# Nanobody substitutions against Immunity protein 51

Target, Immunity protein 51 from Actinomyces: MTIPTTPDFIRLLDSEDTGSTSCFFDADVPATADVVASLGHEPNGYFWEGVVRRLVEKGELDEPDTDPEGGMFCVYGPRPAMERLAHVLTPYLTDPRALTALVVEADAEGFDFDD

Starting nanobody, numbered sequentially along the chain: QVQLVESGGGLVQAGGSLRLSCAASGFTVSDSSMHWYRQAPGKEREWVAAIMRKYGDRHYADSVKGRFTISRDNAKNTVYLQMNSLKPEDTAVYYCNVALRGRRRPGGSYWGQGTQVTVSS

A model of the two together, with the target as the first chain:
Amino acid sequence: MTIPTTPDFIRLLDSEDTGSTSCFFDADVPATADVVASLGHEPNGYFWEGVVRRLVEKGELDEPDTDPEGGMFCVYGPRPAMERLAHVLTPYLTDPRALTALVVEADAEGFDFDD
Amino acid sequence: QVQLVESGGGLVQAGGSLRLSCAASGFTVSDSSMHWYRQAPGKEREWVAAIMRKYGDRHYADSVKGRFTISRDNAKNTVYLQMNSLKPEDTAVYYCNVALRGRRRPGGSYWGQGTQVTVSS
């Protein structure tokens, strides 16, 4: 039994320069970008950092070392942690209904995505 | 305005080397991750390499690992792709790319015009 694979647009790559693993993707994610915009947010790397911060707050992720950009979301850490992060994020990246539920709840609770 | 201009492509024999340059203007190359892609005729565009912003991590597609090296020269605001041990399957138009997407979806990614690399056997 293997963990479900991450979507092809998520790059999960080991660095020989630093010994860490990079997890990064273009922030304008096709499956969900329209929903992000319709909810009044920007589909940028800062939004996806906000999603990660919300999941940390809810106890679903340990706080990672993020590096958001306007057009990219990047995070760094040990490979097992990056694999877990990619796995946890995948439903929110690929399923508009899952993302909507998370964002609507967060907005209603006053969570600041800072996007 | 953001511009990326690739150069350094050409015709080379298998086993040879080329260095591609991506001269950037309108932003500072060290403030963003910088990427190389390539596209062979009739194929989808393929990611090749990246240099990341925060720690300078360099990453490569498996097909080029050990043969290609991405680097940047901040004084010249230029990113390079050193391509060694070239193979016919490396034949493609090579593009540099930066993801400076603002709040507007269609205009967030910037691409150069591309530079042709042709590797003859």

All structures and binding effects here are computed predictions, and none has been measured.

## K54A+R103W

Problem: What's the likely effect of K54A+R103W?

Solution: Likely a large loss in binding, so the starting nanobody remains the working design. In CDR2, Lys54 forms a salt bridge with target Asp65, hydrogen-bonds with Thr66 and Asp67, and rests against Tyr76. In CDR3, Arg103 only grazes the target. The variant cannot be placed reliably. Losing the well-connected lysine is the likelier cause, though the pair does not isolate it.

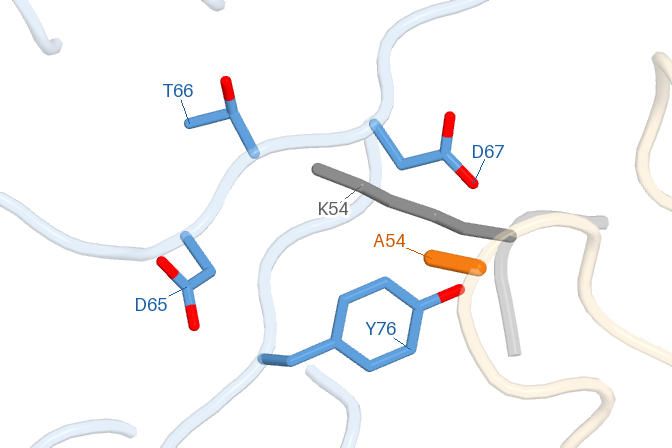
K54A near target Asp65, Thr66, Asp67 and Tyr76, with the old side chain gray, the new one orange and target residues blue. These views use one predicted model apiece and draw its polar contacts as dashes; the discussion ignores those that don't recur across predictions.

## M52L+R105G

Problem: Would M52L+R105G be a gain or a loss for predicted binding to the target?

Solution: A predicted gain, and this becomes the working design. Leu52 in CDR2 keeps methionine's hydrophobic contacts with target Phe24 and Tyr76 but gives up Cys74. In CDR3, Arg105 has no lasting partner, whereas the backbone of Gly105 hydrogen-bonds to target Asn44. Glycine's flexibility may let the loop settle closer, but either substitution could be responsible.

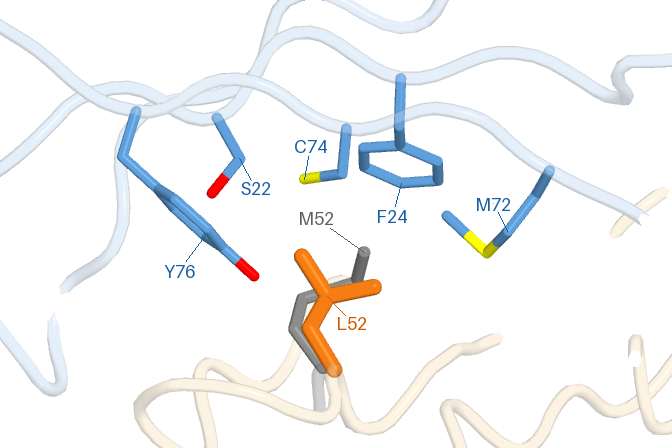
M52L beside target Phe24, Cys74 and Tyr76.

## R53K+Y55S

Problem: Is R53K+Y55S predicted to reduce how well the binder holds onto the target?

Solution: Yes, the predicted hold is greatly reduced, and the variant is dropped. In CDR2, Arg53 makes a salt bridge with target Asp67 and contacts Pro68 and Glu69, while Tyr55 hydrogen-bonds to target Asp65 and lies against Tyr76. No dependable binding position emerges after the change. Lysine preserves the charge, but serine lacks tyrosine's reach and ring, which may be the greater cost.

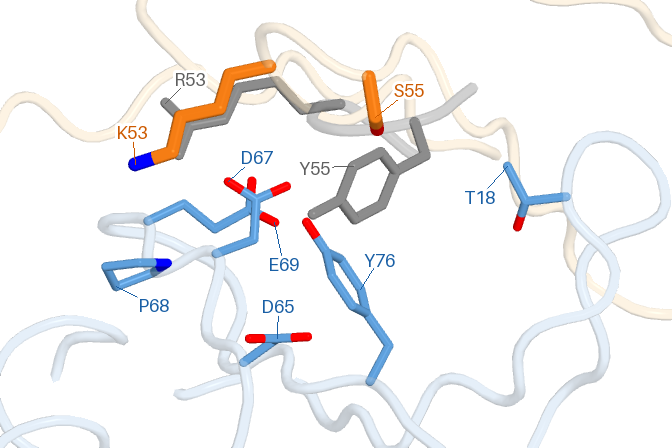
R53K+Y55S near target Asp65, Asp67, Glu69 and Tyr76.

## R103Y

Problem: Would the R103Y variant be expected to bind the target more weakly than the working design, or more strongly?

Solution: More strongly, as predicted by the model, and it becomes the working design. Arg103's salt bridge with target Asp114 disappears, and Tyr103 merely brushes target Tyr46 and Gly70. However, the neighboring binder residue, Arg104, gains hydrogen bonds with target Asn44 and Asp114. The benefit may therefore come from a rearranged CDR3 more than from the tyrosine's own contacts.

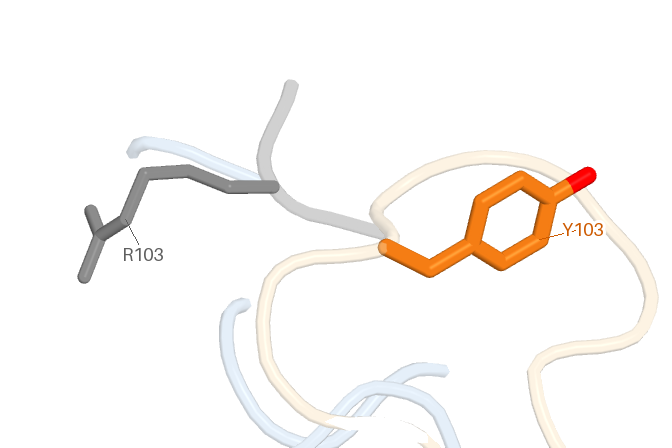
R103Y with the old binder overlaid on the new pose, and no target residue near enough to draw.

## R101Y+R104G

Problem: Relative to the working design, would R101Y+R104G be expected to raise or lower binding?

Solution: Lower it, most likely, so neither substitution is kept. In CDR3, Tyr101 trades arginine's contact with target Glu69 for Glu42, Asn44 and Gly70. Gly104 loses all of Arg104's interactions with target Asn44, Tyr46, Asp114 and Asp115, including the Asp114 salt bridge. Removing two positive charges plausibly suits this acidic surface poorly, though their separate costs are unknown.

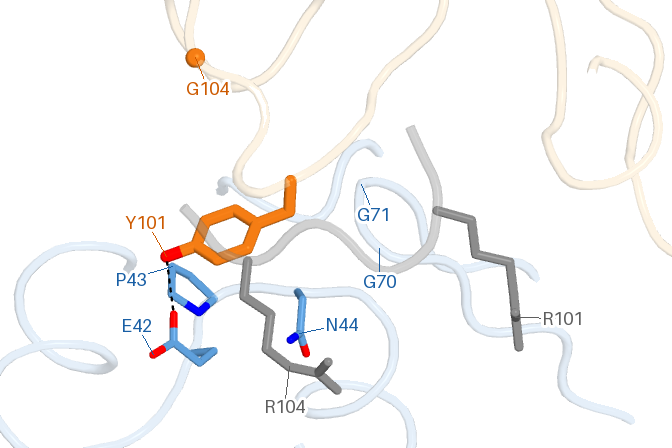
R101Y+R104G near target Glu42, Asn44 and Gly70, with the old binder overlaid on the new pose.

## S32H+R53K

Problem: Can you tell me whether S32H+R53K improves or worsens predicted binding?

Solution: It is predicted to worsen it, and the working design stands. In CDR1, His32 only skims target Glu69, as serine does. Lys53 retains the salt bridge to target Asp67 and adds contacts with Pro68 and Glu69. Farther away, binder Tyr37, Gly102 and Arg104 lose hydrogen bonds to target Asp26, Tyr46 and Asn44, respectively. These losses may outweigh the local gains.

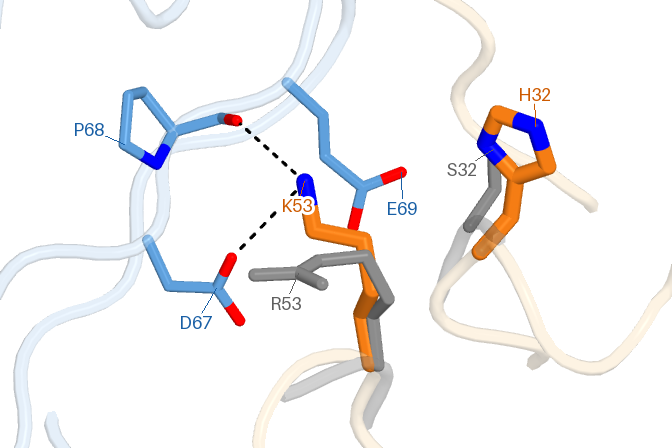
S32H+R53K beside target Asp67, Pro68 and Glu69.

## S32K

Problem: What's the likely effect of S32K?

Solution: Likely a large loss, so Ser32 stays. Lysine might seem a natural partner for target Glu69, yet it makes only the same glancing contact. Binder Tyr37, Leu100 and Gly102 lose hydrogen bonds to target Asp26, Gly70 and Tyr46. Two of these also vanish in the His32 variant, suggesting that bulk here may disturb the wider fit.

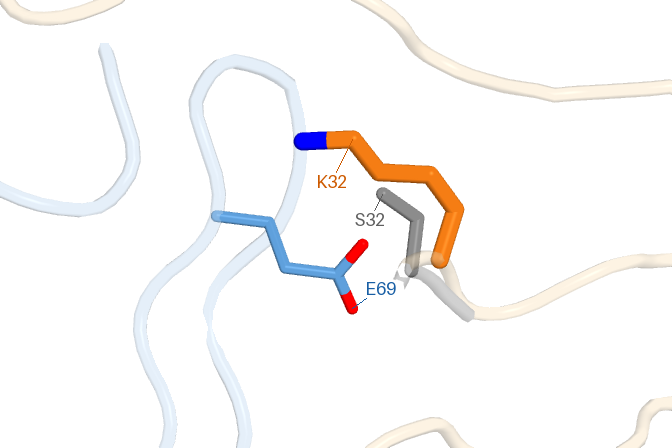
S32K near target Glu69.

## K54E+R58T

Problem: Would K54E+R58T be a gain or a loss for modelled binding?

Solution: A large predicted loss, and the pair is discarded. Lys54 and Arg58 give CDR2 salt bridges to target Asp65 and Asp17, respectively. The variant has no reliable modelled placement. Threonine cannot form a salt bridge, and glutamate would bring negative charge toward target Asp65 and Asp67, so both may contribute.

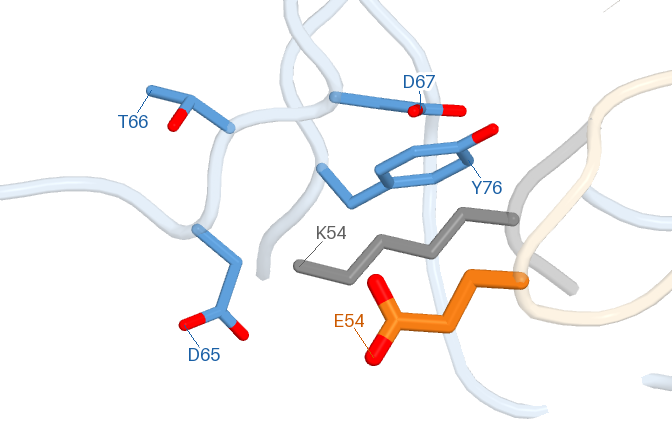
K54E near target Asp65, Asp67 and Tyr76.

## H59L+G108N

Problem: Is H59L+G108N expected to reduce how well the binder holds onto the target?

Solution: Yes, the modelled hold drops sharply, and the working design is unchanged. In CDR2, Leu59 still touches target Leu13, Ser15 and Phe24, but its nonpolar side chain cannot replace histidine's hydrogen bond to Ser22. In CDR3, Asn108 loses glycine's backbone hydrogen bond with target Gly71, perhaps because a side chain hinders close approach. Either loss could matter.

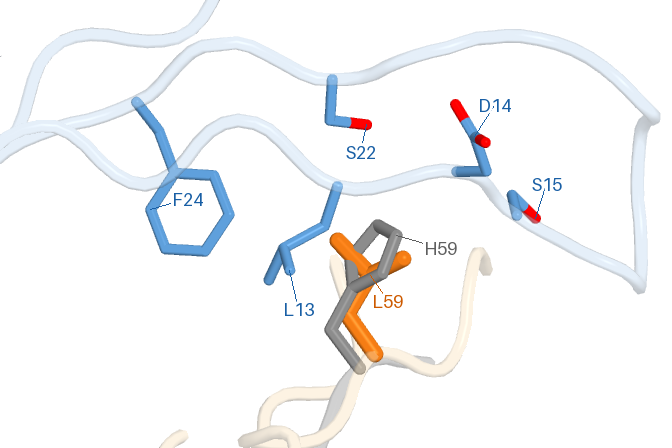
H59L among target Leu13, Ser15, Ser22 and Phe24.

## K54Y

Problem: Is the K54Y variant predicted to bind more weakly than the working design, or more strongly?

Solution: Much more weakly, most likely, so Lys54 is retained. Tyrosine offers packing surface but cannot reproduce the salt bridge to target Asp65, and the bound arrangement becomes uncertain, as with alanine and glutamate here. This lone substitution implicates position 54 directly, and suggests that a flexible, positive side chain suits the site beside target Asp65 and Asp67.

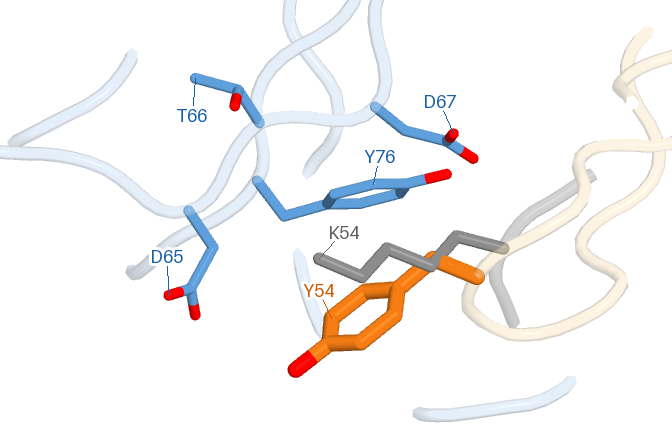
K54Y beside target Asp65, Asp67 and Tyr76.

## S33H+Y55A

Problem: Relative to the working design, would S33H+Y55A be expected to raise or lower binding?

Solution: Lower it greatly, most likely, so the pair is set aside. In CDR1, His33 loses serine's side-chain hydrogen bond to target Glu69 but reaches Asp67, Met72 and Cys74. Ala55 gives up tyrosine's contacts with target Asp65 and Tyr76, and binder Lys54 lets go of target Asp67. The added contacts apparently cannot make up for a loosened CDR2.

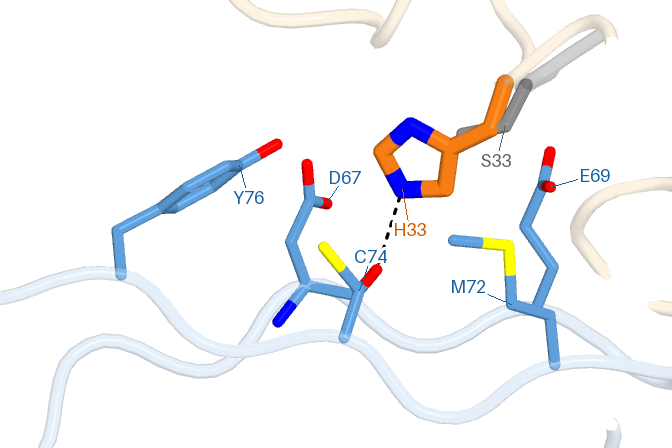
S33H near target Asp67, Glu69, Met72 and Cys74.

## L52V

Problem: Can you tell me whether L52V improves or worsens computed binding?

Solution: It greatly worsens predicted binding, and Leu52 stays. Valine touches the same target residues, Phe24 and Tyr76, so the contacts do not readily explain the size of the loss. Being shorter than leucine or methionine, it may fill the space less well. Binder Asp57 also ends up near target Asp17, where the like charges could repel.

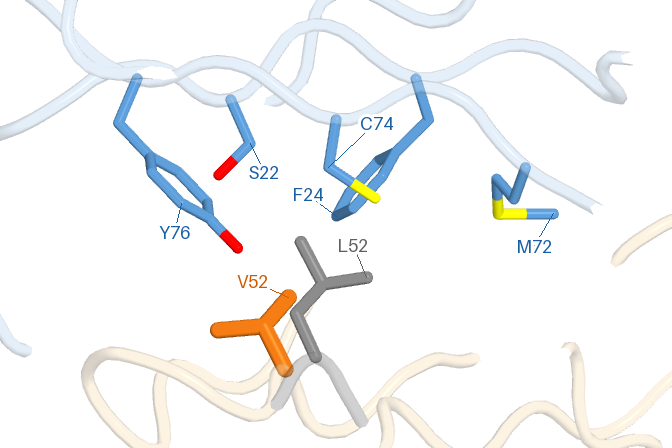
L52V beside target Phe24 and Tyr76.

## D57Q

Problem: What's the likely effect of D57Q?

Solution: Likely a loss, so Asp57 remains in CDR2. Aspartate hydrogen-bonds to target Ser15 and Thr18. Glutamine still touches both and also reaches Tyr76, but makes neither bond. The shorter carboxylate seems better placed for these hydroxyl groups, even on a generally acidic target.

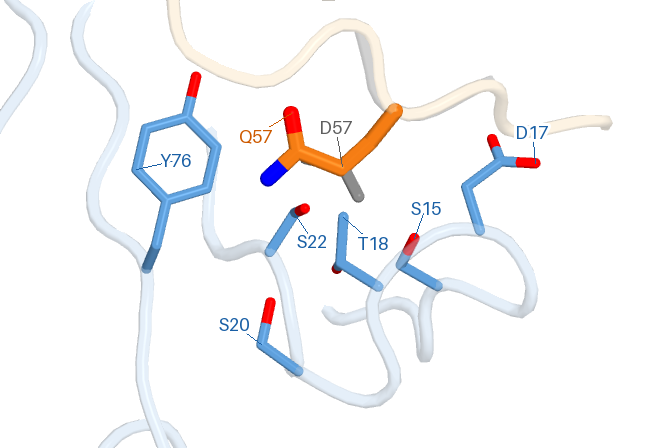
D57Q near target Ser15, Thr18 and Tyr76.

## A99N+S109D

Problem: Would A99N+S109D be a gain or a loss for predicted binding?

Solution: A predicted loss, and neither CDR3 substitution is adopted. Ala99 nestles against target Gly71 and Met72, while Asn99 gains hydrogen bonds to Gly71 but leaves Met72. Asp109 loses serine's faint contact with target Gly71. Binder His35 and Trp47 also part from target Phe24, and binder Tyr37 from target Asp26, possibly cancelling the benefit of the new bonds.

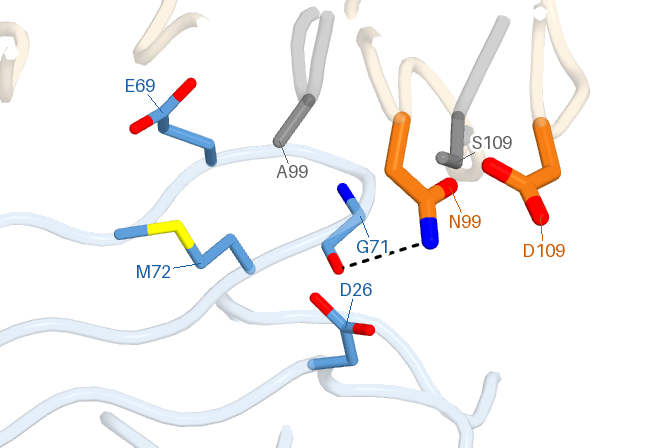
A99N+S109D near target Asp26, Gly71 and Met72.

## A99L

Problem: Is A99L expected to reduce how well the binder holds onto the target?

Solution: Yes, the predicted hold is much reduced, so Ala99 is kept. Leucine touches target Asp26 and Gly71 but loses Met72. Binder His35, Tyr37 and Trp47 shed the same contacts as in the Asn99 variant. Seeing this with both polar and nonpolar replacements suggests that size is the problem, with a larger side chain wedging the surfaces apart.

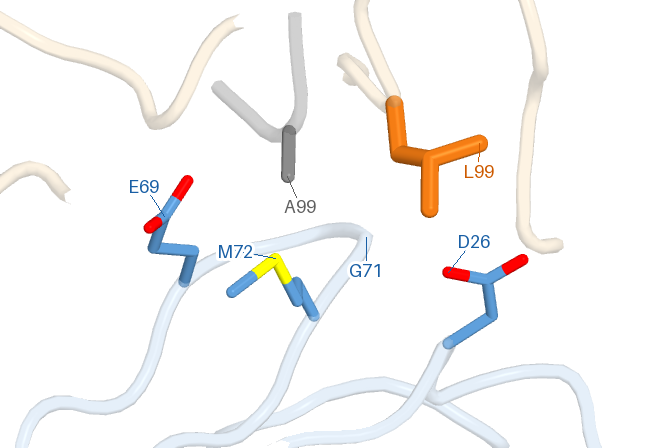
A99L among target Asp26, Gly71 and Met72.

## S33D

Problem: Would the S33D variant be expected to bind more weakly than the working design, or more strongly?

Solution: Far more weakly, most likely, and Ser33 stays. Aspartate keeps the backbone hydrogen bond to target Glu69 but loses the side-chain one, as histidine does. It also places negative charge near target Asp67 and Glu69. Repulsion probably adds to the cost, despite a new salt bridge from binder Arg101 to target Asp67.

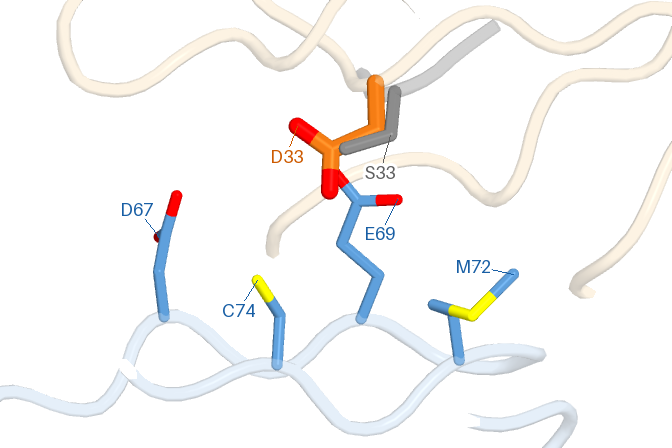
S33D beside target Asp67 and Glu69.

## The final design

The best design overall carries M52L+R103Y+R105G. It is predicted to bind far better than the starting nanobody, and its interface is modelled with confidence.

Final sequence: QVQLVESGGGLVQAGGSLRLSCAASGFTVSDSSMHWYRQAPGKEREWVAAILRKYGDRHYADSVKGRFTISRDNAKNTVYLQMNSLKPEDTAVYYCNVALRGYRGPGGSYWGQGTQVTVSS

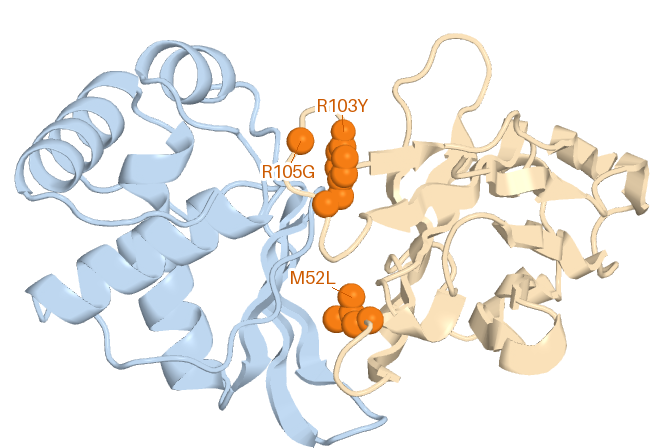
The final complex, with the target pale blue, the binder pale orange and side chains that differ from the start as orange spheres.

## What this target wants from a binder

The predictions favor a CDR2 matched to the target's acidic loops. Binder Lys54 facing target Asp65 has the clearest support. Arg53, Tyr55 and Arg58 supply further contacts to target Asp67, Asp65 and Asp17, although they are changed only in pairs. Short polar side chains suit binder positions 33 and 57, where serine bonds to target Glu69 and aspartate to target Ser15 and Thr18.

Around target Phe24, the models favor leucine over valine at binder position 52, supported by His35, Trp47 and His59, with binder Tyr37 bonding to nearby target Asp26. In CDR3, they favor small residues at 99 and probably 108 beside target Gly71, and a loop with Tyr103 and Gly105 in which Arg104 engages target Asp114.

The changes to avoid, on these predictions, are replacing Lys54, stripping the ring from Tyr55, adding bulk at 32 or 99, and putting negative charge at 33. New local contacts appear to help little when they cost established ones elsewhere.